Working through a minibinder for a phage gp6-like connector protein

The target is the phage gp6-like head-tail connector protein from Negativicutes.

Target sequence: MEVDAIKTYLRIDDDMVDDDELIQSLMDAAVEYIQNQTGKQYAKDDNVWNVCIRLLVAHWYSNRTLNPTKPGNLSEFPHSVTALIHHIALCQSYPVVTTS

Starting binder sequence: SNARLAQIYVDGAREAIVAMVKKYDKNAIVTASPEEKKDEKTGDPMIVVDATVKFSKTGNISKIRFIFANGVVTMEYESEDLKKVHDFLFN

Folding the sequences together gives this model.
């Protein structure tokens, strides 16, 4: 999933690039967060993963100025985000992360 | 504002249900309609997604309710065919 796809979801023009580095960092954080919470490996082509990442990025991006929470804090996520993380954790079709 | 973010969550729930059903049946035709509700007992926010699904191999059309509440997503089912979908997604 690309930064431009997230920007479309957030209604940010493609040529407005001021927040691209921030959005990429939030995308990377979302992947790491979901892997840590679920024990499942990121699935690049999975649309459930992509929705979950997009929702986390939207949440953190929208709250970056109004509610400066600690990175990785889930205490105030909406139930739909938590529900998707829970689904990924329990769905047996998702591969478990490998330790290296 | 929180109003835009709330709409993003509702649209995300819809997209997630479409993605989950298509994980079971890639060629299914899925129409999903999300609605924000409150749990009548607790007042807690819920998202209910009513999906109409045409399964590609059988042509069967099913109306399926998914509920996002209490940090989980659940699927209502009353038939053996829908039980197979449920077990694929949640087991």
């Amino acid at each position: 999933m690309e930064v431009d796809a997230i920007k479309t979801y957030l209604r940010i023009d493609d040529d407005m690039v001021d927040d691209d580095e921030l959005i990429q960092s939030l995308m990377d954080a979302a992947v790491e967060y979901i892997q840590n919470q679920t024990g499942k490996q990121y699935a690049k082509d999975d649309n459930v993963w992509n929705v979950c990442i997009r929702l986390l990025v939207a949440h953190w991006y929208s709250n970056r100025t109004l509610n400066p929470t600690k990175p990785g804090n889930l205490s105030e996520f909406p139930h739909s985000v938590t529900a998707l993380i829970h689904h990924i954790a329990l769905c047996q079709s998702y591969p478990v992360v490998t330790t290296s | 504002s929180n109003a835009r973010l709330a709409q993003i969550y509702v649209d995300g729930a819809r997209e997630a249900i479409v993605a989950m059903v298509k994980k079971y049946d890639k060629n299914a035709i899925v129409t999903a309609s999300p609605e924000e509700k409150k749990d009548e007992k607790t007042g807690d926010p819920m998202i209910v997604v009513d999906a109409t699904v045409k399964f590609s191999k059988t042509g069967n059309i099913s109306k399926i309710r998914f509920i996002f509440a209490n940090g989980v997503v659940t699927m209502e089912y009353e038939s053996e065919d829908l039980k197979k979908v449920h077990d694929f997604l949640f087991n």

All structures and outcomes here are computed, so statements about binding describe how good a modelled interface looks and have not been tested by experiment.

What happens when the starting binder takes the replacements N70A+G71D, in a loop where N70 grazes target H79 and G71 makes a backbone hydrogen bond to it? Predicted affinity falls sharply. A70 takes over the bond to H79 and D71 forms a backbone bond to target H86, but binder V72 and V73 lose their contacts with target H86 and H87. The loop may shift at the neighboring strand's expense. The starting binder remains the working design.

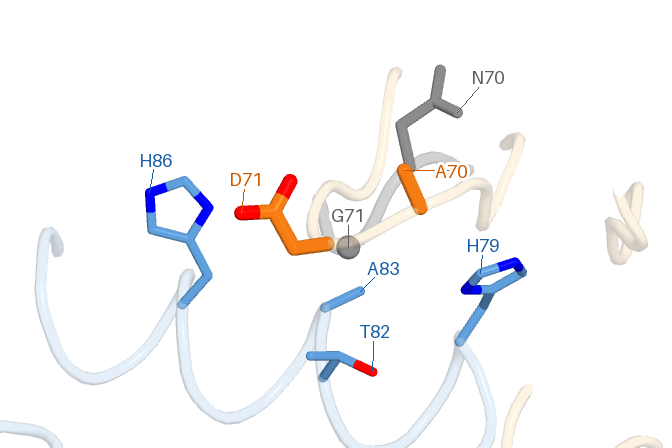
N70A+G71D near target H79, T82, A83 and H86, with old side chains in gray, new ones in orange and target residues in blue. Each close-up shows one of several predicted models, with close polar atoms joined by dashes; only those that persist from model to model count as bonds in the text.

How does L5Y+F68Y+N91F fare, given that binder L5 rests against target S62, F68 lies across target S80, A83 and L84, and N91 has a backbone hydrogen bond to target Q92? Predicted binding is far weaker, and the candidate cannot be placed reliably on the target. All three side chains grow, so crowding is plausible, though its location is unknown.

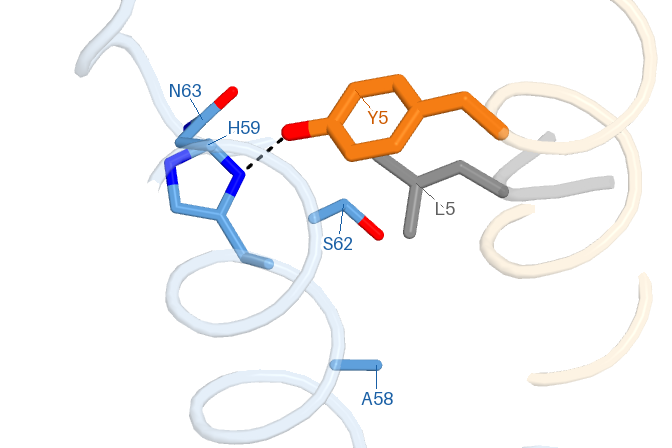
L5Y beside target A58, H59, S62 and N63.

Consider M20V+L89I. Binder M20, on the first helix, leans on target H87, while L89, on the second, only brushes target H87 and C91. What does the exchange do? It causes a large drop in predicted affinity and leaves the binding position uncertain. Valine has less reach than methionine, and both new residues branch close to the backbone, which helices tend to disfavor. Either effect could contribute.

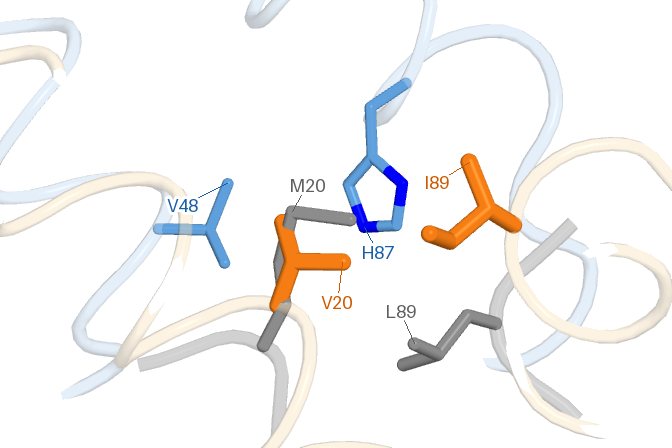
M20V+L89I with target V48 and H87.

What about R4K+L5N+F68K? Binder R4 lies against target R11, positive charge beside positive charge, while L5 touches target S62 and F68 covers target S80, A83 and L84. Predicted binding is much weaker, with no dependable model of the complex. Lysine keeps the like charge at position 4, and the other replacements turn nonpolar side chains polar, probably a poor match for the target's alanine and leucine in particular.

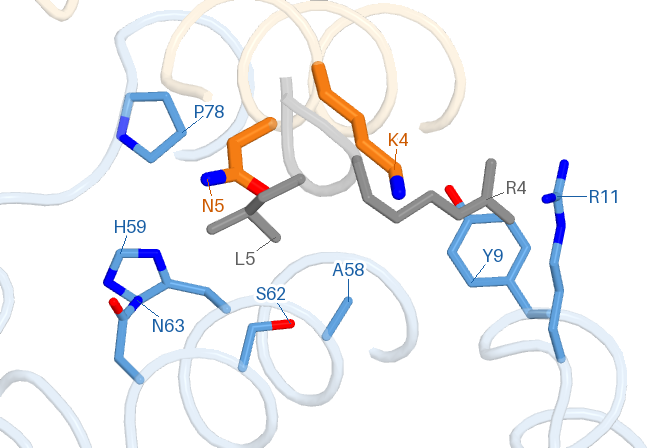
R4K+L5N, overlaid on the earlier design's pose, near target Y9, R11, H59 and S62.

Where does R4Y+I47L lead, when binder R4 sits against the similarly charged target R11 and I47 just reaches target S80? Predicted affinity rises, and this candidate becomes the working design. Y4 still lies against R11, but now hydrogen-bonds to it and to the backbone of target Y9. L47 only skims target H79 and S80. Trading repulsion for a neutral ring that can hydrogen-bond is the likelier explanation, although the replacements are not tested separately.

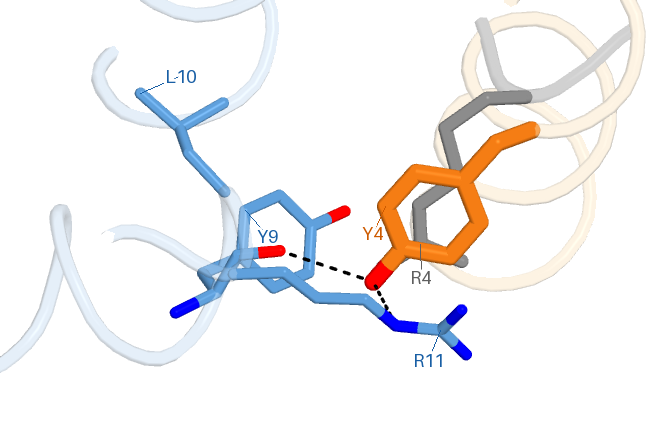
R4Y next to target Y9, L10 and R11.

In the working design, binder L5 contacts target A58 and S62, M20 contacts target H87, and F68 covers target S80, A83 and L84 while bonding through the backbone to target H79. What follows from L5Y+M20L+F68S? Predicted affinity falls a long way, and no trustworthy arrangement emerges. Serine cannot cover the surface that a phenyl ring does. However, tyrosine and lysine at 68 also appear in much poorer candidates, always alongside a change at 5, so the positions cannot be disentangled.

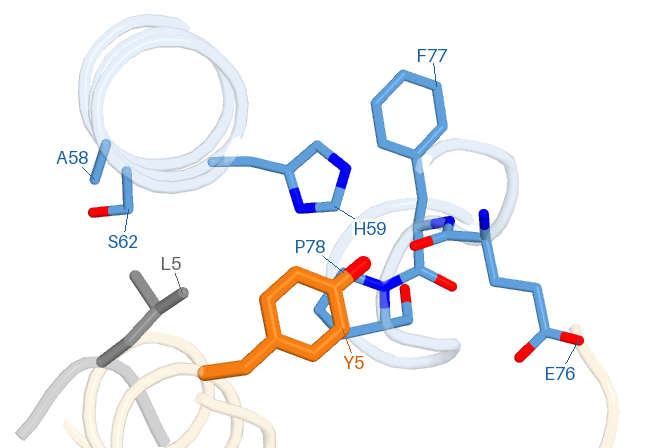
L5Y, superposed on the earlier design's pose, among target A58, H59, S62 and P78.

How does the binder respond to E15L+N91D? Its E15 forms a salt bridge with target R54 and touches target V51, and its N91 makes a backbone hydrogen bond to target Q92. The result is far weaker predicted binding, without a well-defined complex. Leucine could suit V51 but cannot pair with the charge of R54, a likely cost. The extra negative charge at the binder's end may also matter.

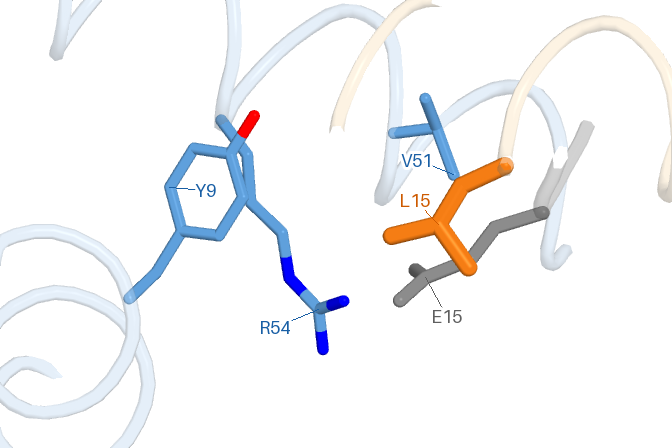
E15L facing target Y9, V51 and R54.

Binder V73 and F90 both rest against target H87. What comes of enlarging them with V73L+F90Y? Predicted binding is stronger, and both replacements enter the working design. L73 lies against target A83. Y90 keeps the ring contact with H87, hydrogen-bonds to it, and also reaches target L90 and C91. Elsewhere, binder Y9 meets target L55, and binder G71 and D87 gain backbone bonds to target H79 and Q92, respectively. Tyrosine plausibly suits a histidine by offering both a flat face and a hydroxyl, though the gain belongs to the pair of replacements.

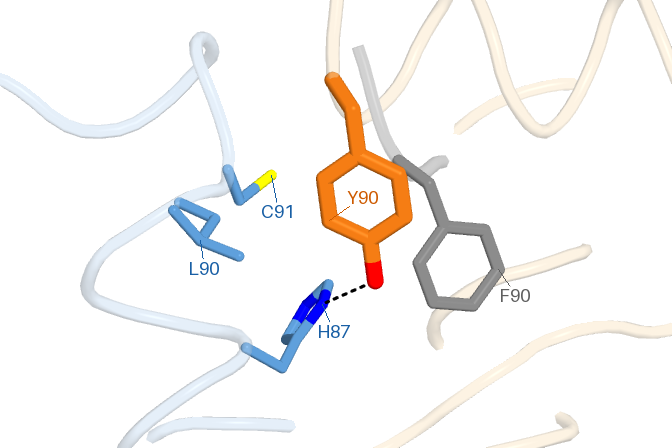
F90Y alongside target H87, L90 and C91.

What is the effect of E15I+L89A, where binder E15 pairs with target R54 and the backbone of L89 hydrogen-bonds to that of target Q92? Predicted affinity drops steeply, and the binder's placement becomes unreliable. Isoleucine, like leucine, offers R54 no countercharge. Alanine could in principle keep a backbone bond, but its small side chain might give the second helix less support.

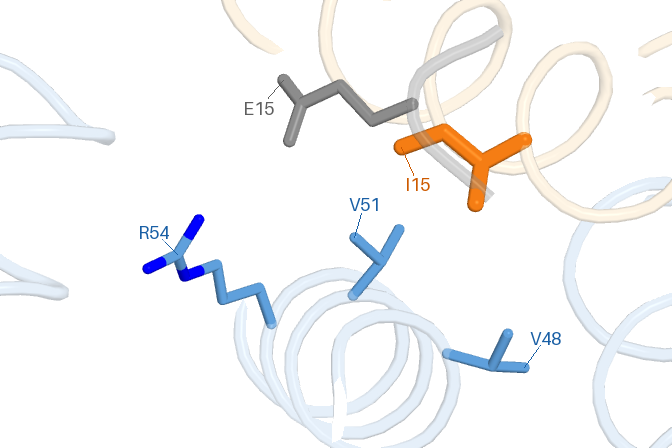
E15I near target V48, V51 and R54.

Suppose the replacements are polar, as in E15S+Y90Q. Binder E15 holds the salt bridge to target R54, and Y90 bonds to target H87 while touching target L90 and C91. How does this compare with the working design? Predicted binding is much weaker, and the model settles on no convincing complex. Both new residues can hydrogen-bond, but serine lacks the charge and glutamine the ring, so polarity alone appears insufficient at one or both sites.

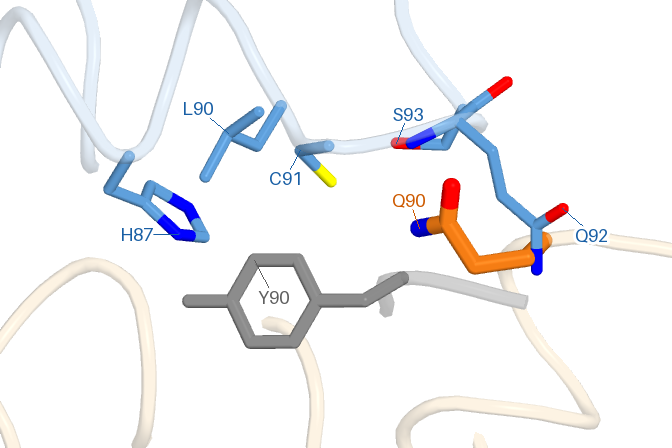
Y90Q, laid onto the earlier design's pose, with target H87, L90, C91 and Q92.

What does Y9F+M20K+G71D do? Binder Y9 nestles against target L55, P78 and V81 and hydrogen-bonds to target H59, M20 touches target H87, and G71 has a backbone bond to target H79. There is a large fall in predicted affinity, and the docking is too uncertain to read contacts from. The candidate removes a hydroxyl, puts a charge in place of methionine and restricts a flexible loop. The changes at 20 and 71 are suspects because earlier, much poorer candidates also alter those positions.

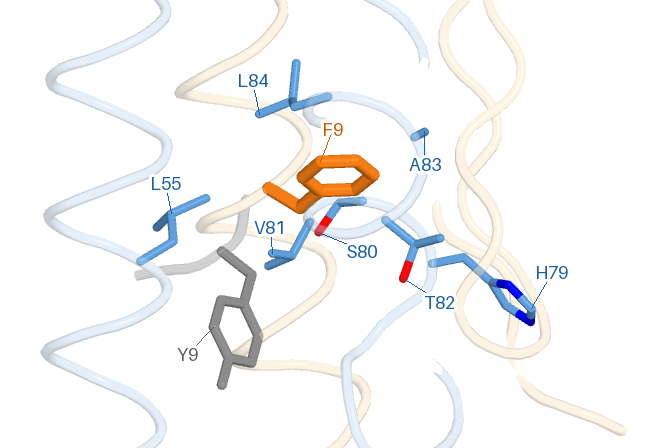
Y9F, shown on the earlier design's pose, near target L55, S80, V81 and L84.

How does Y4R+L73Y turn out, with binder Y4 bonded to target R11 and the backbone of target Y9, and L73 resting on target A83? Predicted binding is far weaker. R4 loses those hydrogen bonds and restores the like charge beside R11. Y73 touches A83 and bonds to target H87, but binder F68 loses target S80 and L84. Binder Y9 trades its contact with target L55 for closer contact with target H59, and binder P45 gains a backbone bond to target H79. Renewed repulsion probably contributes, and the bulky Y73 may also push its neighbors out of place.

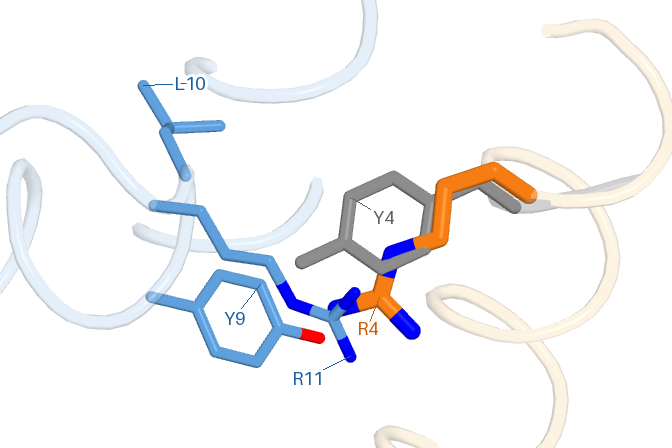
Y4R beside target Y9, L10 and R11.

Binder K23 forms a salt bridge with target D46, and V72 touches target H86. What happens with K23Q+V72A? Predicted affinity is about unchanged, and the working design stays as it is. Q23 hydrogen-bonds to target D46 and Y94, and A72 still reaches H86, although binder G71 loses its backbone bond to target H79. A long, neutral polar side chain seems able to stand in for the lysine.

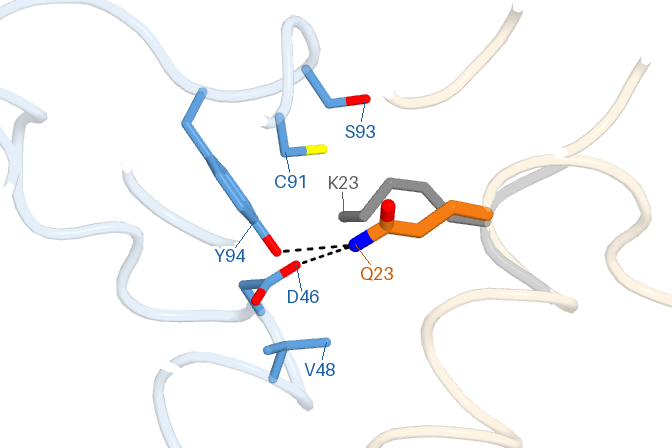
K23Q with target D46, V48, S93 and Y94.

What results from E15R+G71A+Y90T, which alters the binder's salt bridge to target R54, its loop bond to target H79, and its ring against target H87, L90 and C91? Predicted affinity falls heavily, with no credible placement of the binder. Arginine would set a positive charge opposite R54, alanine limits the loop's freedom, and threonine is much shorter than tyrosine. Any of these could account for the loss.

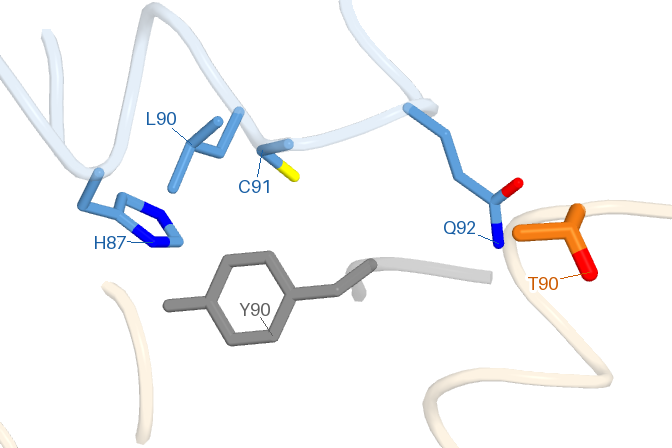
Y90T, overlaid on the earlier design's pose, by target H87, L90, C91 and Q92.

Binder A13, on the first helix, scarcely reaches target S80, and the strand residues G43 and I64 have no consistent contact with the target. How does A13M+G43D+I64V fare? Predicted binding is stronger, so all three replacements are carried forward. M13 extends to target L55, S80, V81 and L84, while D43 and V64 make no lasting contact. Binder F68 gives up L84 and gains a backbone bond to target H79, as G71 loses its own. Methionine probably fills a largely nonpolar space that alanine leaves open, though indirect effects of the other two cannot be excluded.

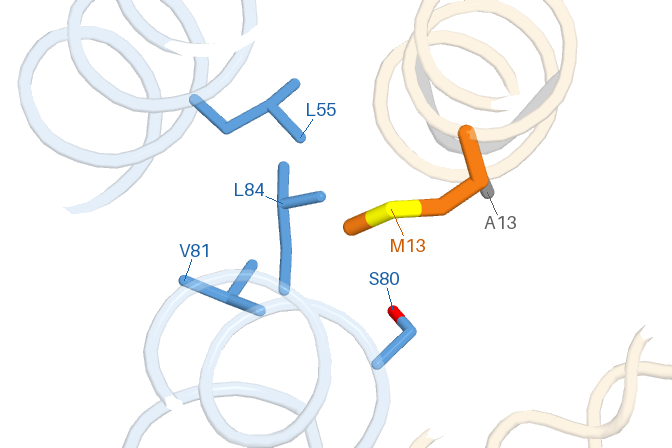
A13M among target L55, S80, V81 and L84.

What about Y9M+P45H, given that binder Y9 contacts target L55, P78 and V81 and bonds to target H59, while P45 rests on target H79? Predicted binding holds roughly level, and the candidate is not adopted. M9 keeps L55 and P78 but lacks the V81 contact and the H59 bond, and H45 only grazes H79. Binder L5 also loses target A58, and F68 its bond to H79. The contacts do not explain why so much can go at so little cost, but the tyrosine's hydrogen bond appears dispensable in this setting.

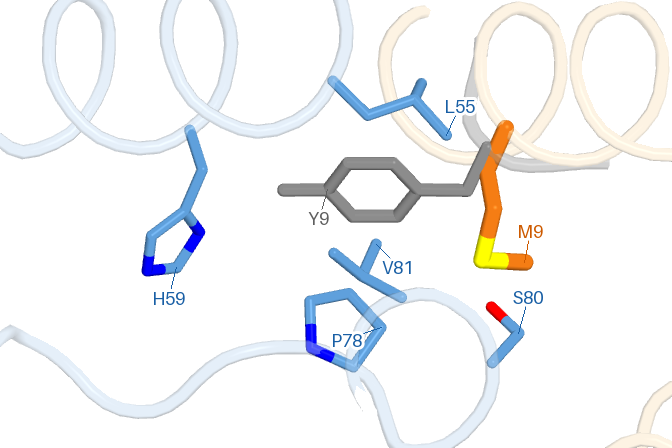
Y9M near target L55, H59, P78 and V81.

How does Y9L+M20N+L73I compare? Binder Y9 has the same partners as before, M20 lies against target H87, and L73 now touches both target A83 and H87. Predicted affinity is far lower, and the complex cannot be modelled with confidence. Since methionine is tolerated at 9, losing the hydroxyl is an unlikely sole cause. Position 20 draws more suspicion, because valine, leucine, lysine and asparagine there all accompany large losses, though always with other replacements.

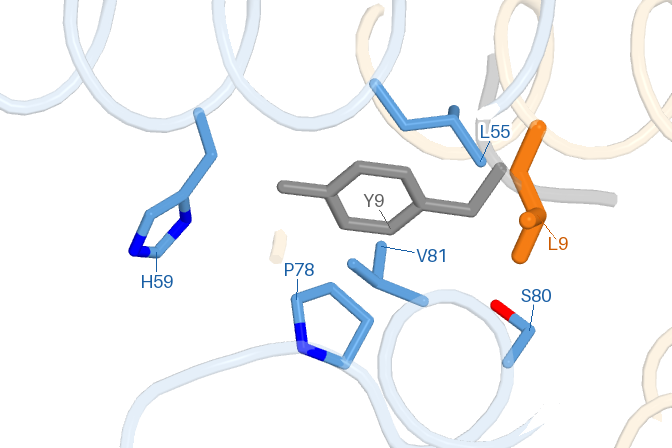
Y9L with target L55, H59, P78 and V81.

What follows from K23S+L73I+L89S? Binder K23 pairs with target D46 and both touches and bonds to target Y94, L73 rests on target A83 and H87, and L89 bonds backbone to backbone with target Q92. Predicted binding is much weaker. S23 has no stable partner, whereas I73 keeps its contacts and adds target L84, and S89 keeps the backbone bond. Binder Y9, D87 and Y90 lose their links to target L55, Q92 and C91, respectively. Serine is probably too short to do what lysine and glutamine do at 23, and the scattered losses suggest a wider shift to which any of the replacements could contribute.

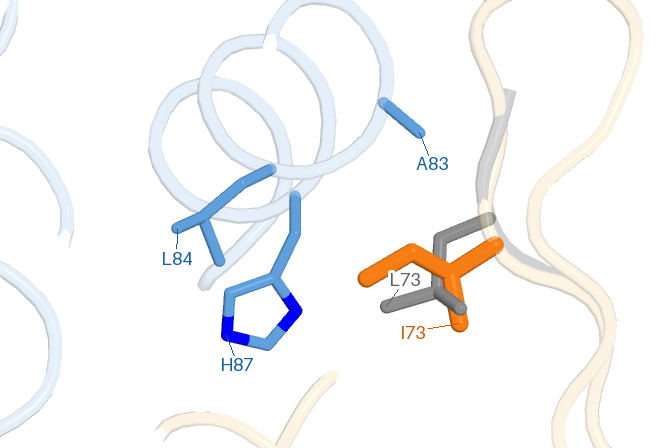
L73I against target A83, L84 and H87.

The best design overall is the working design formed by A13M+G43D+I64V, which also carries R4Y+I47L and V73L+F90Y. Its predicted binding is far stronger than that of the starting binder, and its interface is modelled with confidence.

Final binder sequence: SNAYLAQIYVDGMREAIVAMVKKYDKNAIVTASPEEKKDEKTDDPMLVVDATVKFSKTGNISKVRFIFANGVLTMEYESEDLKKVHDFLYN

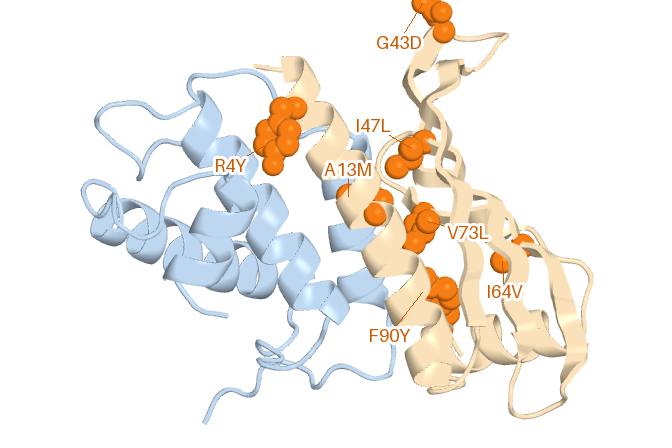
The whole final complex, with the target in pale blue, the binder in pale orange and side chains that differ from the start as orange spheres.

What, then, does this target want from a binder? Because replacements come in groups, the preferences at single positions are inferences. Along the binder's first helix, the predictions favor tyrosine at 4 beside target R11, leucine at 5 by target A58, tyrosine or methionine at 9 against target L55 and P78, and methionine at 13 reaching target L55, V81 and L84. Further along, they favor glutamate at 15 opposite target R54, methionine at 20 on target H87, and a long hydrogen-bond donor, lysine or glutamine, at 23 for target D46 and Y94.

On the rest of the binder, the predictions favor phenylalanine at 68 over target S80 and A83, glycine in the loop at 71, and leucine at 73 against target A83 and H87. They also favor leucine at 89, whose backbone bonds to target Q92, and tyrosine at 90, with both ring and hydroxyl engaging target H87. Binder positions 45 and 72 appear more forgiving.

The predictions argue against positive charge facing target R11 or R54, removing the binder's glutamate at 15, replacing its methionine at 20, shortening its side chains at 23 or 90, and putting a bulky ring at 73. A new hydrogen bond is a poor guide on its own, since it can come at the cost of neighboring contacts.